# Mutating a nanobody against the toxin CcdB

The target is the toxin CcdB from Rhodobacterales: MQKFDVFKIGADLYLVVQAQHLLDLNTVVLVPILPSDALPPLRPLTIDIQIEGDPYRIRAHMPLTVDAQLLRHLKPVHQLSPEEGQNVMDGLNTILWGL

The starting nanobody, numbered sequentially along its chain: QVQLQESGGGLVQAGGSLRLSCAVSGSGFSIKGMDWYRQAPGKQRELVASLSSGGRTDYADSVKGRFTITRDNAKNTVYLQMNSLKPEDTAVYYCHAYITYYDDPNYLREYWGQGTQVTVSS

Modelled complex:
């Protein structure tokens, strides 16, 4: 499991945003990913990406927590590029720090 | 505490149909998604069907077109309609749910039922 891995949990997609050196903890912080047509954009707090050619929207301002055990038997289905990862972190930093 | 209870398993001939039910009991929670998994002898547990809170569904390729997942929100119950059953569908079927509690809405938790046996004879 790596930072910016995308997991499919049931029918829904989630992005790992927890720092890499903290990923052996018992909990993992995620942000939800929805199809682009499921929610309108809320810039700069949403980030648009493509997974296998399909458009998705990351809701960087809506973190949630899961038990790490939920993810350990799953394989990631995608990983963000460094630029996409930075855009997600910018969205999180906007909500946390007002920057 | 949230509890999941499966029902509707049994023995059926190939080509037949079964409807599994999973009732979710408890208070103070919101269901974020519900799934059916199955585990055949000697195999790993596999995802069969998923239903998100927004109504999105997903199916394993091996059951697509034959199985349908639905939910009755008034009863907090999810169903798996299984049509055109094959011997390869023989497994223990598990209900699985993703839940948040109203007093901890940003902590997504998983719950499993105990399973119900489905046996498809040729």
């Amino acid at each position: 499991m790596q930072k910016f891995d995308v997991f499919k949990i049931g029918a829904d997609l989630y992005l790992v945003v927890q720092a890499q050196h903290l990923l052996d903890l018992n909990t993992v912080v995620l942000v939800p990913i929805l199809p682009s047509d499921a929610l309108p954009p809320l810039r700069p707090l949403t980030i648009d990406i493509q997974i296998e050619g399909d458009p998705y929207r990351i809701r960087a301002h809506m973190p949630l927590t899961v038990d790490a055990q939920l993810l350990r038997h799953l394989k990631p289905v995608h990983q963000l590029s460094p630029e996409e990862g930075q855009n997600v972190m910018d969205g999180l930093n906007t909500i946390l720090w007002g920057l | 505490q949230v509890q999941l209870q499966e029902s509707g398993g049994g023995l059926v001939q190939a080509g037949g149909s079964l409807r599994l039910s999973c009732a979710v009991s408890g208070s103070g929670f919101s269901i974020k998604g519900m799934d059916w998994y199955r585990q055949a002898p000697g195999k790993q547990r596999e995802l069969v069907a998923s239903l998100s809170s927004g109504g999105r569904t997903d199916y394993a390729d091996s059951v697509k077109g034959r199985f349908t997942i639905t939910r009755d929100n008034a009863k907090n119950t999810v169903y798996l309609q299984m049509n055109s059953l094959k011997p390869e569908d023989t497994a223990v079927y598990y209900c699985h749910a993703y839940i948040t509690y109203y007093d901890d809405p940003n902590y997504l938790r998983e719950y499993w039922g105990q399973g119900t046996q489905v046996t498809v004879s040729s």

All structures and effects here are computed rather than measured, with each effect resting on how favorably a prediction rates the interface.

## Step 1: N106T

N106T, in the binder's CDR3, brings a large predicted loss, so Asn106 stays. Asn106 forms a backbone-to-backbone hydrogen bond with the target's Thr65, whereas the variant cannot be placed on the target reliably. Threonine has the same backbone groups, so the contact alone does not explain this. The local loop shape may depend on asparagine.

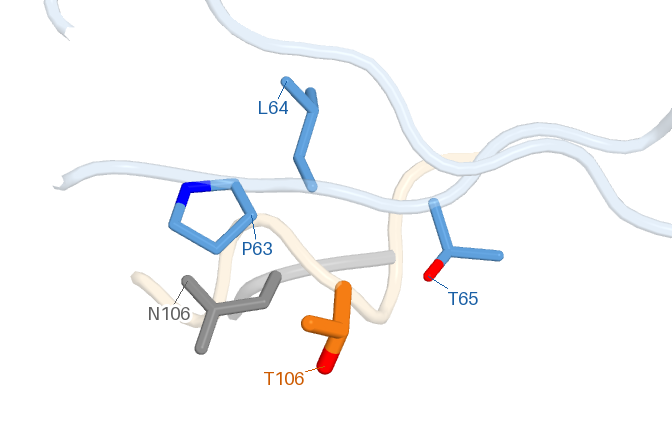
N106T laid onto the earlier design's pose near target Pro63, Leu64 and Thr65, with the old side chain gray, the new one orange and target residues blue. These views use one predicted model apiece and draw its polar contacts as dashes; the description keeps to bonds found in a majority of the models.

## Step 2: L108Y

L108Y ranks far worse than the starting design and is dropped. Leu108, also in CDR3, rests against the target's strand residues Leu64 and Val66 and pairs its backbone with Thr65. With tyrosine, the binding mode becomes uncertain. A rigid ring with a polar tip may fit this hydrophobic patch poorly.

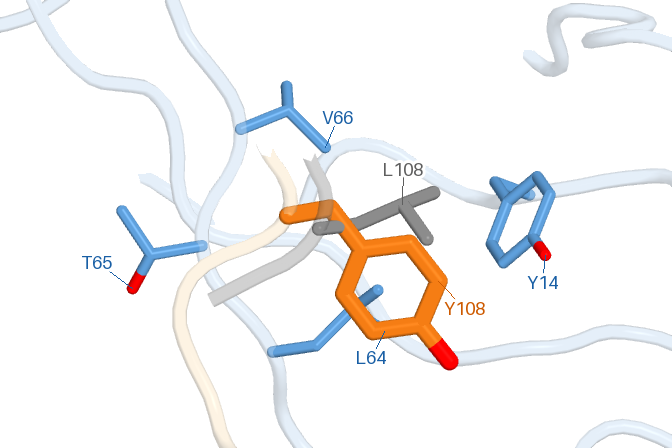
L108Y with target Tyr14, Leu64, Thr65 and Val66.

## Step 3: S52G

With S52G, in CDR2, predicted affinity rises, and the variant becomes the best design so far. Serine and glycine both only graze the target's Ala11 and Asp12. The new contacts appear nearby: the binder's Ser53 backbone hydrogen-bonds to Asp12, and its Arg56 meets the target's Pro35. Glycine's small size and flexibility may let CDR2 settle more closely.

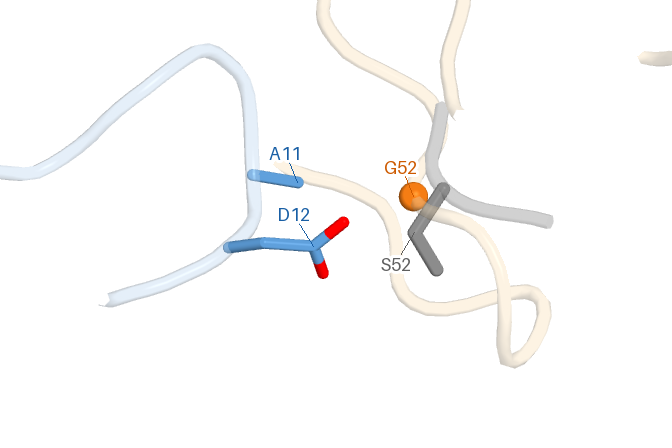
S52G beside target Ala11 and Asp12.

## Step 4: Y107L

Y107L is predicted to bind far more weakly than the best design so far and is discarded. Tyr107, in CDR3, lies against the target's Thr27, Thr65 and Asp67 and hydrogen-bonds to Asp67. Leucine offers neither a flat ring nor a hydroxyl, which may be why no dependable pose emerges.

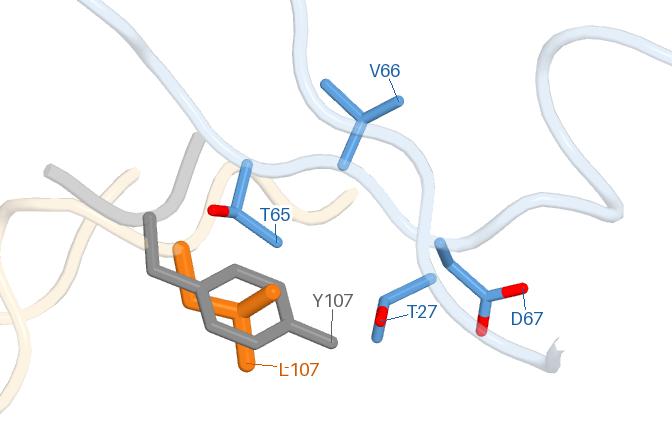
Y107L with target Thr27, Thr65, Val66 and Asp67.

## Step 5: N106H

N106H is predicted to be severely damaging and is not kept. The model finds no convincing arrangement in which to check the backbone bond to the target's Thr65. Threonine and histidine differ widely in shape yet fare alike, suggesting that asparagine's small amide or its backbone preferences help organize CDR3.

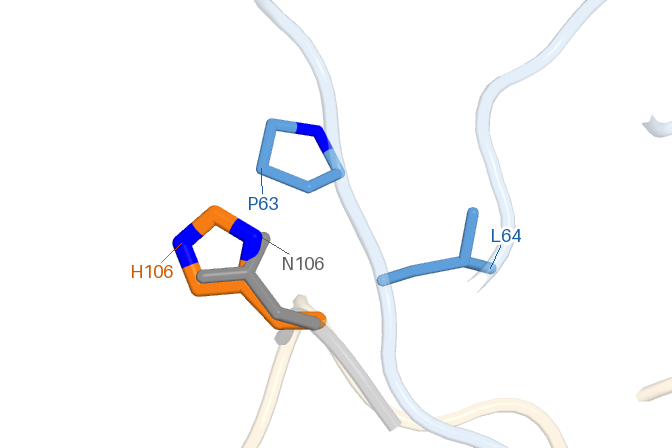
N106H near target Pro63 and Leu64.

## Step 6: Y107K

Predicted affinity falls sharply with Y107K, and tyrosine is retained. Lysine could in principle replace the hydrogen bond to the target's Asp67 with a salt bridge, but the modelled complex is unreliable. A complementary charge apparently cannot substitute for the ring's fit against Thr27 and Thr65.

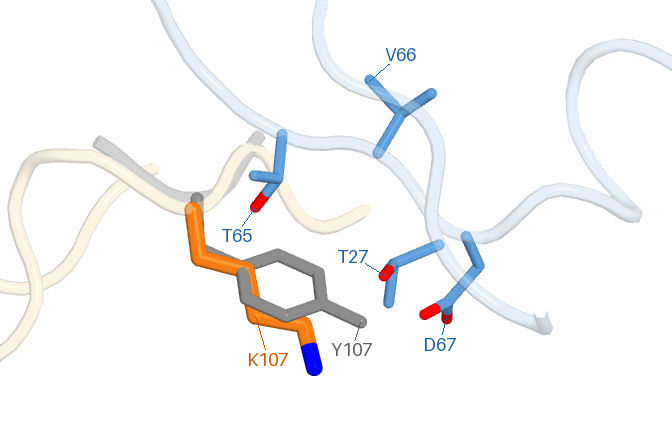
Y107K with target Thr27, Thr65, Val66 and Asp67.

## Step 7: R56I

R56I ranks worse than the best design so far and is set aside. Arg56, in CDR2, forms a salt bridge with the target's Asp12 and leans on Pro35. Isoleucine keeps the proline contact but has no charge to offer Asp12, so the missing salt bridge is the likely cost.

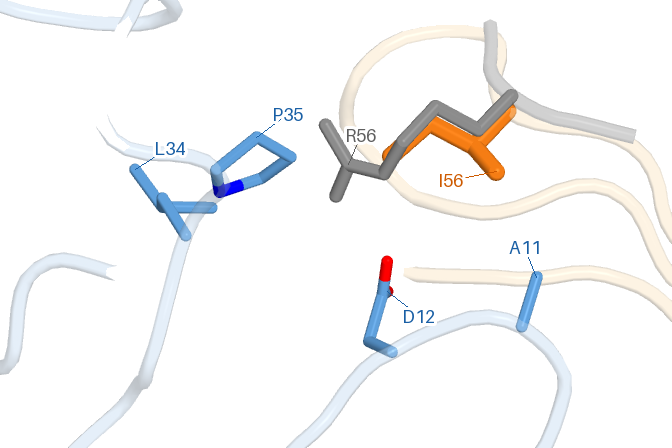
R56I among target Ala11, Asp12, Leu34 and Pro35.

## Step 8: R56L

R56L gives a predicted loss, leaving Arg56 in place. This variant's placement is too uncertain to show whether it still reaches the target's Pro35. Like isoleucine, leucine cannot pair with Asp12, which supports the inference that this position needs more than hydrophobic contact.

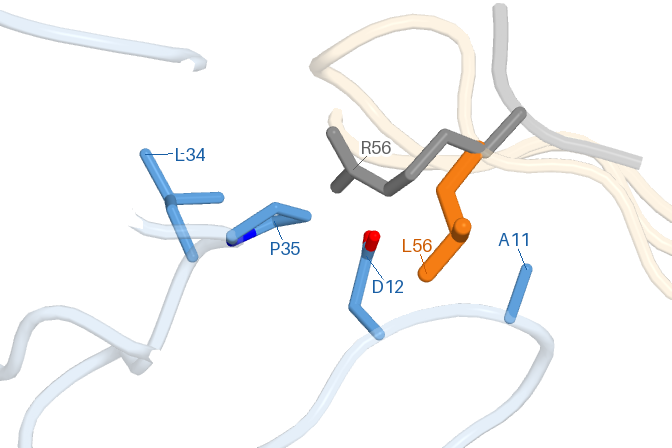
R56L among target Ala11, Asp12, Leu34 and Pro35.

## Step 9: Y107G

Y107G ranks far worse and is not carried forward. Glycine removes both the ring that covers the target's Thr27 and Thr65 and the hydroxyl that bonds to Asp67, and no trustworthy pose remains. The extra flexibility may also loosen CDR3 between the residues that pair with the target's backbone.

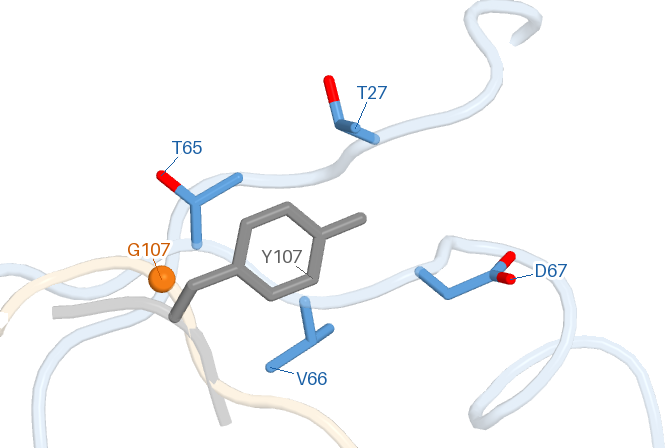
Y107G with target Thr27, Thr65, Val66 and Asp67.

## Step 10: L108M

L108M is predicted to bind more tightly and joins S52G in the best design so far. Methionine preserves leucine's contacts with the target's Leu64 and Val66 and the backbone bond to Thr65, while also reaching Ile9 and Tyr14. Its long, unbranched side chain can probably bend into space that leucine leaves empty and a rigid tyrosine cannot use.

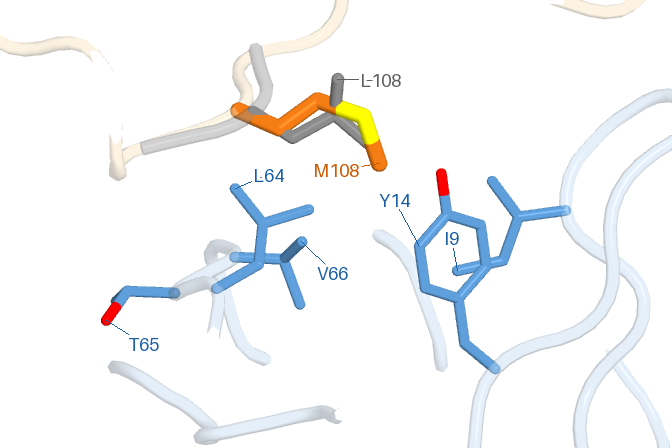
L108M with target Ile9, Tyr14, Leu64, Thr65 and Val66.

## Step 11: Y107N

Y107N causes a large predicted loss and is left behind. Asparagine can donate a hydrogen bond, as Tyr107 does to the target's Asp67, but it is much shorter and has no ring. The variant has no well-defined binding mode, suggesting that polarity alone is not enough here.

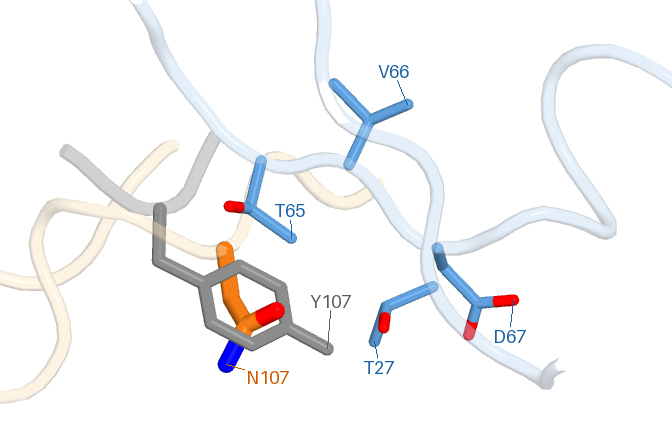
Y107N with target Thr27, Thr65, Val66 and Asp67.

## Step 12: Y98R

Y98R, in CDR3, is predicted to be advantageous and is added to the best design so far. Going into this step, Tyr98 touches the target's Ile9 and Leu70. Arginine gives up Leu70 but stays against Ile9, hydrogen-bonds to its backbone and forms a salt bridge with Asp12.

Other binder residues gain contacts too: framework Leu47 meets the target's Gly10, Ser50 hydrogen-bonds to the Ala11 backbone, and Asp58 touches Ala11. A long, positively charged side chain seems to suit this acidic stretch and may seat the whole loop more snugly.

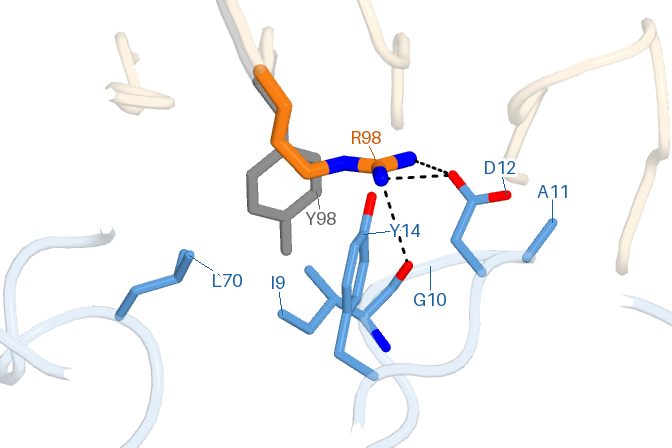
Y98R with target Ile9, Gly10, Ala11, Asp12, Tyr14 and Leu70.

## Step 13: Y107L

Made again in a design that now carries Met108 and Arg98, Y107L ranks far worse, and Tyr107 stays. Here tyrosine lies along the target's Thr65, Val66 and Asp67 and hydrogen-bonds to Asp67. Leucine keeps Thr65 and Val66 but loses all contact with Asp67, which probably accounts for part of the penalty.

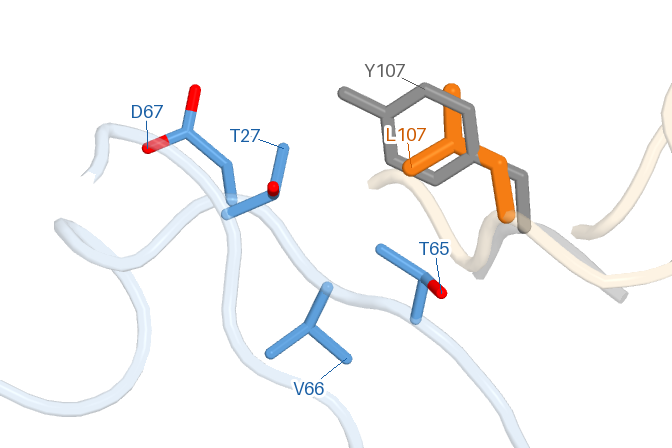
Y107L in the updated design, with target Thr27, Thr65, Val66 and Asp67.

## Step 14: S53D

S53D, in CDR2, is predicted to be tolerated, ranking about level with the best design so far, which keeps its serine. Ser53 hydrogen-bonds to the target's Asp12 through both backbone and side chain, while aspartate retains only the backbone bond. The hydroxyl therefore seems dispensable, and the nearby arginines may offset the added negative charge.

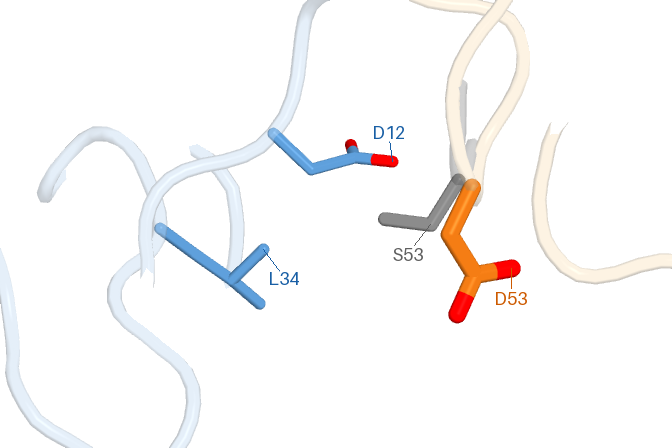
S53D near target Asp12 and Leu34.

## Step 15: Y107Q

Predicted affinity falls with Y107Q, so it is not adopted. Glutamine only brushes the target's Thr65, giving up tyrosine's contact with Val66 and its hydrogen bond to Asp67. A flexible amide seems a poor substitute for the ring and hydroxyl. The loss is smaller than with leucine, which keeps more contact, so the contacts do not explain its size.

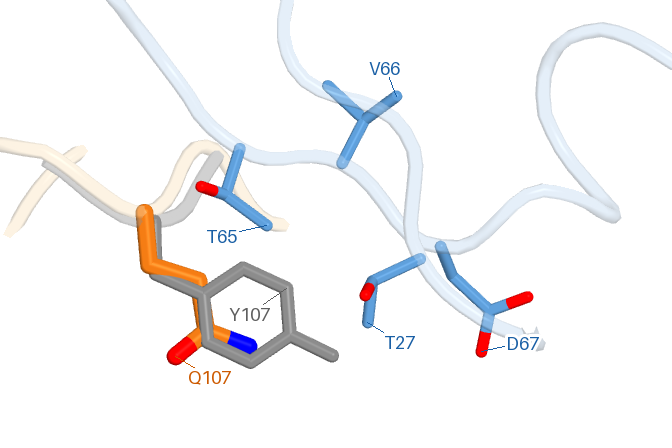
Y107Q with target Thr27, Thr65, Val66 and Asp67.

## Step 16: R98G

R98G is predicted to be highly damaging, and Arg98 remains. Glycine has no side chain to rest on the target's Ile9, bond to its backbone or pair with Asp12, and the complex can no longer be modelled with confidence. Since tyrosine also supports an interface here, the position probably needs bulk, with arginine's polar contacts adding to that.

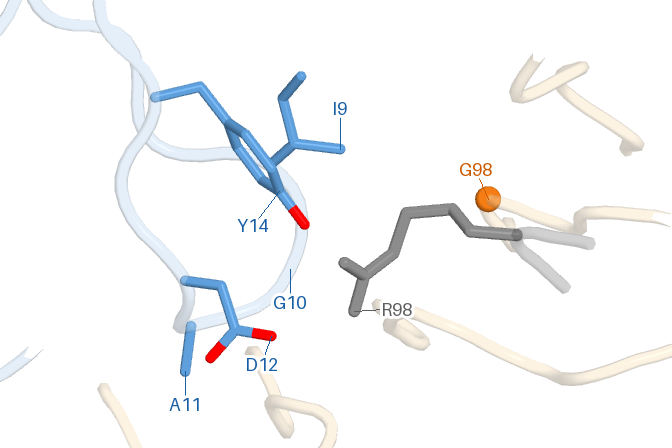
R98G with target Ile9, Gly10, Ala11, Asp12 and Tyr14.

## The resulting design

The best design overall carries S52G + Y98R + L108M. It ranks far better than the start, and its interface is predicted with confidence.

Its sequence is: QVQLQESGGGLVQAGGSLRLSCAVSGSGFSIKGMDWYRQAPGKQRELVASLGSGGRTDYADSVKGRFTITRDNAKNTVYLQMNSLKPEDTAVYYCHARITYYDDPNYMREYWGQGTQVTVSS

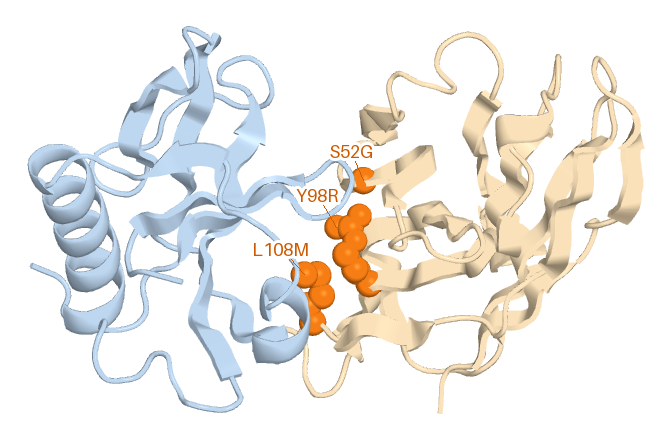
The final complex, with the target pale blue, the binder pale orange and the side chains that differ from the start as orange spheres.

## What this target wants from a binder

Along the target's strand from Leu64 to Asp67, the predictions favor a CDR3 that pairs with the Thr65 backbone through binder positions 106 and 108. They prefer asparagine at 106 and tyrosine at 107, where the ring lies along the strand and the hydroxyl reaches Asp67. At 108 they favor flexible, hydrophobic methionine, which in the final model contacts the target's Tyr14, Leu64 and Val66.

Around the target's Ile9 to Asp12, they favor arginines at binder positions 56 and 98, each paired with Asp12, and glycine at 52. Position 53 accepts serine or aspartate. The binder's Leu47 and Ser50 against this loop, Asp58 paired with the target's Lys8, and Glu110 against its Leu70 complete the modelled interface, though none of these is tested by mutation.

The predictions argue against threonine or histidine at 106, tyrosine at 108, branched hydrophobic residues at 56 and glycine at 98. At 107, every replacement tried ranks below tyrosine, whether small, hydrophobic, polar or positively charged.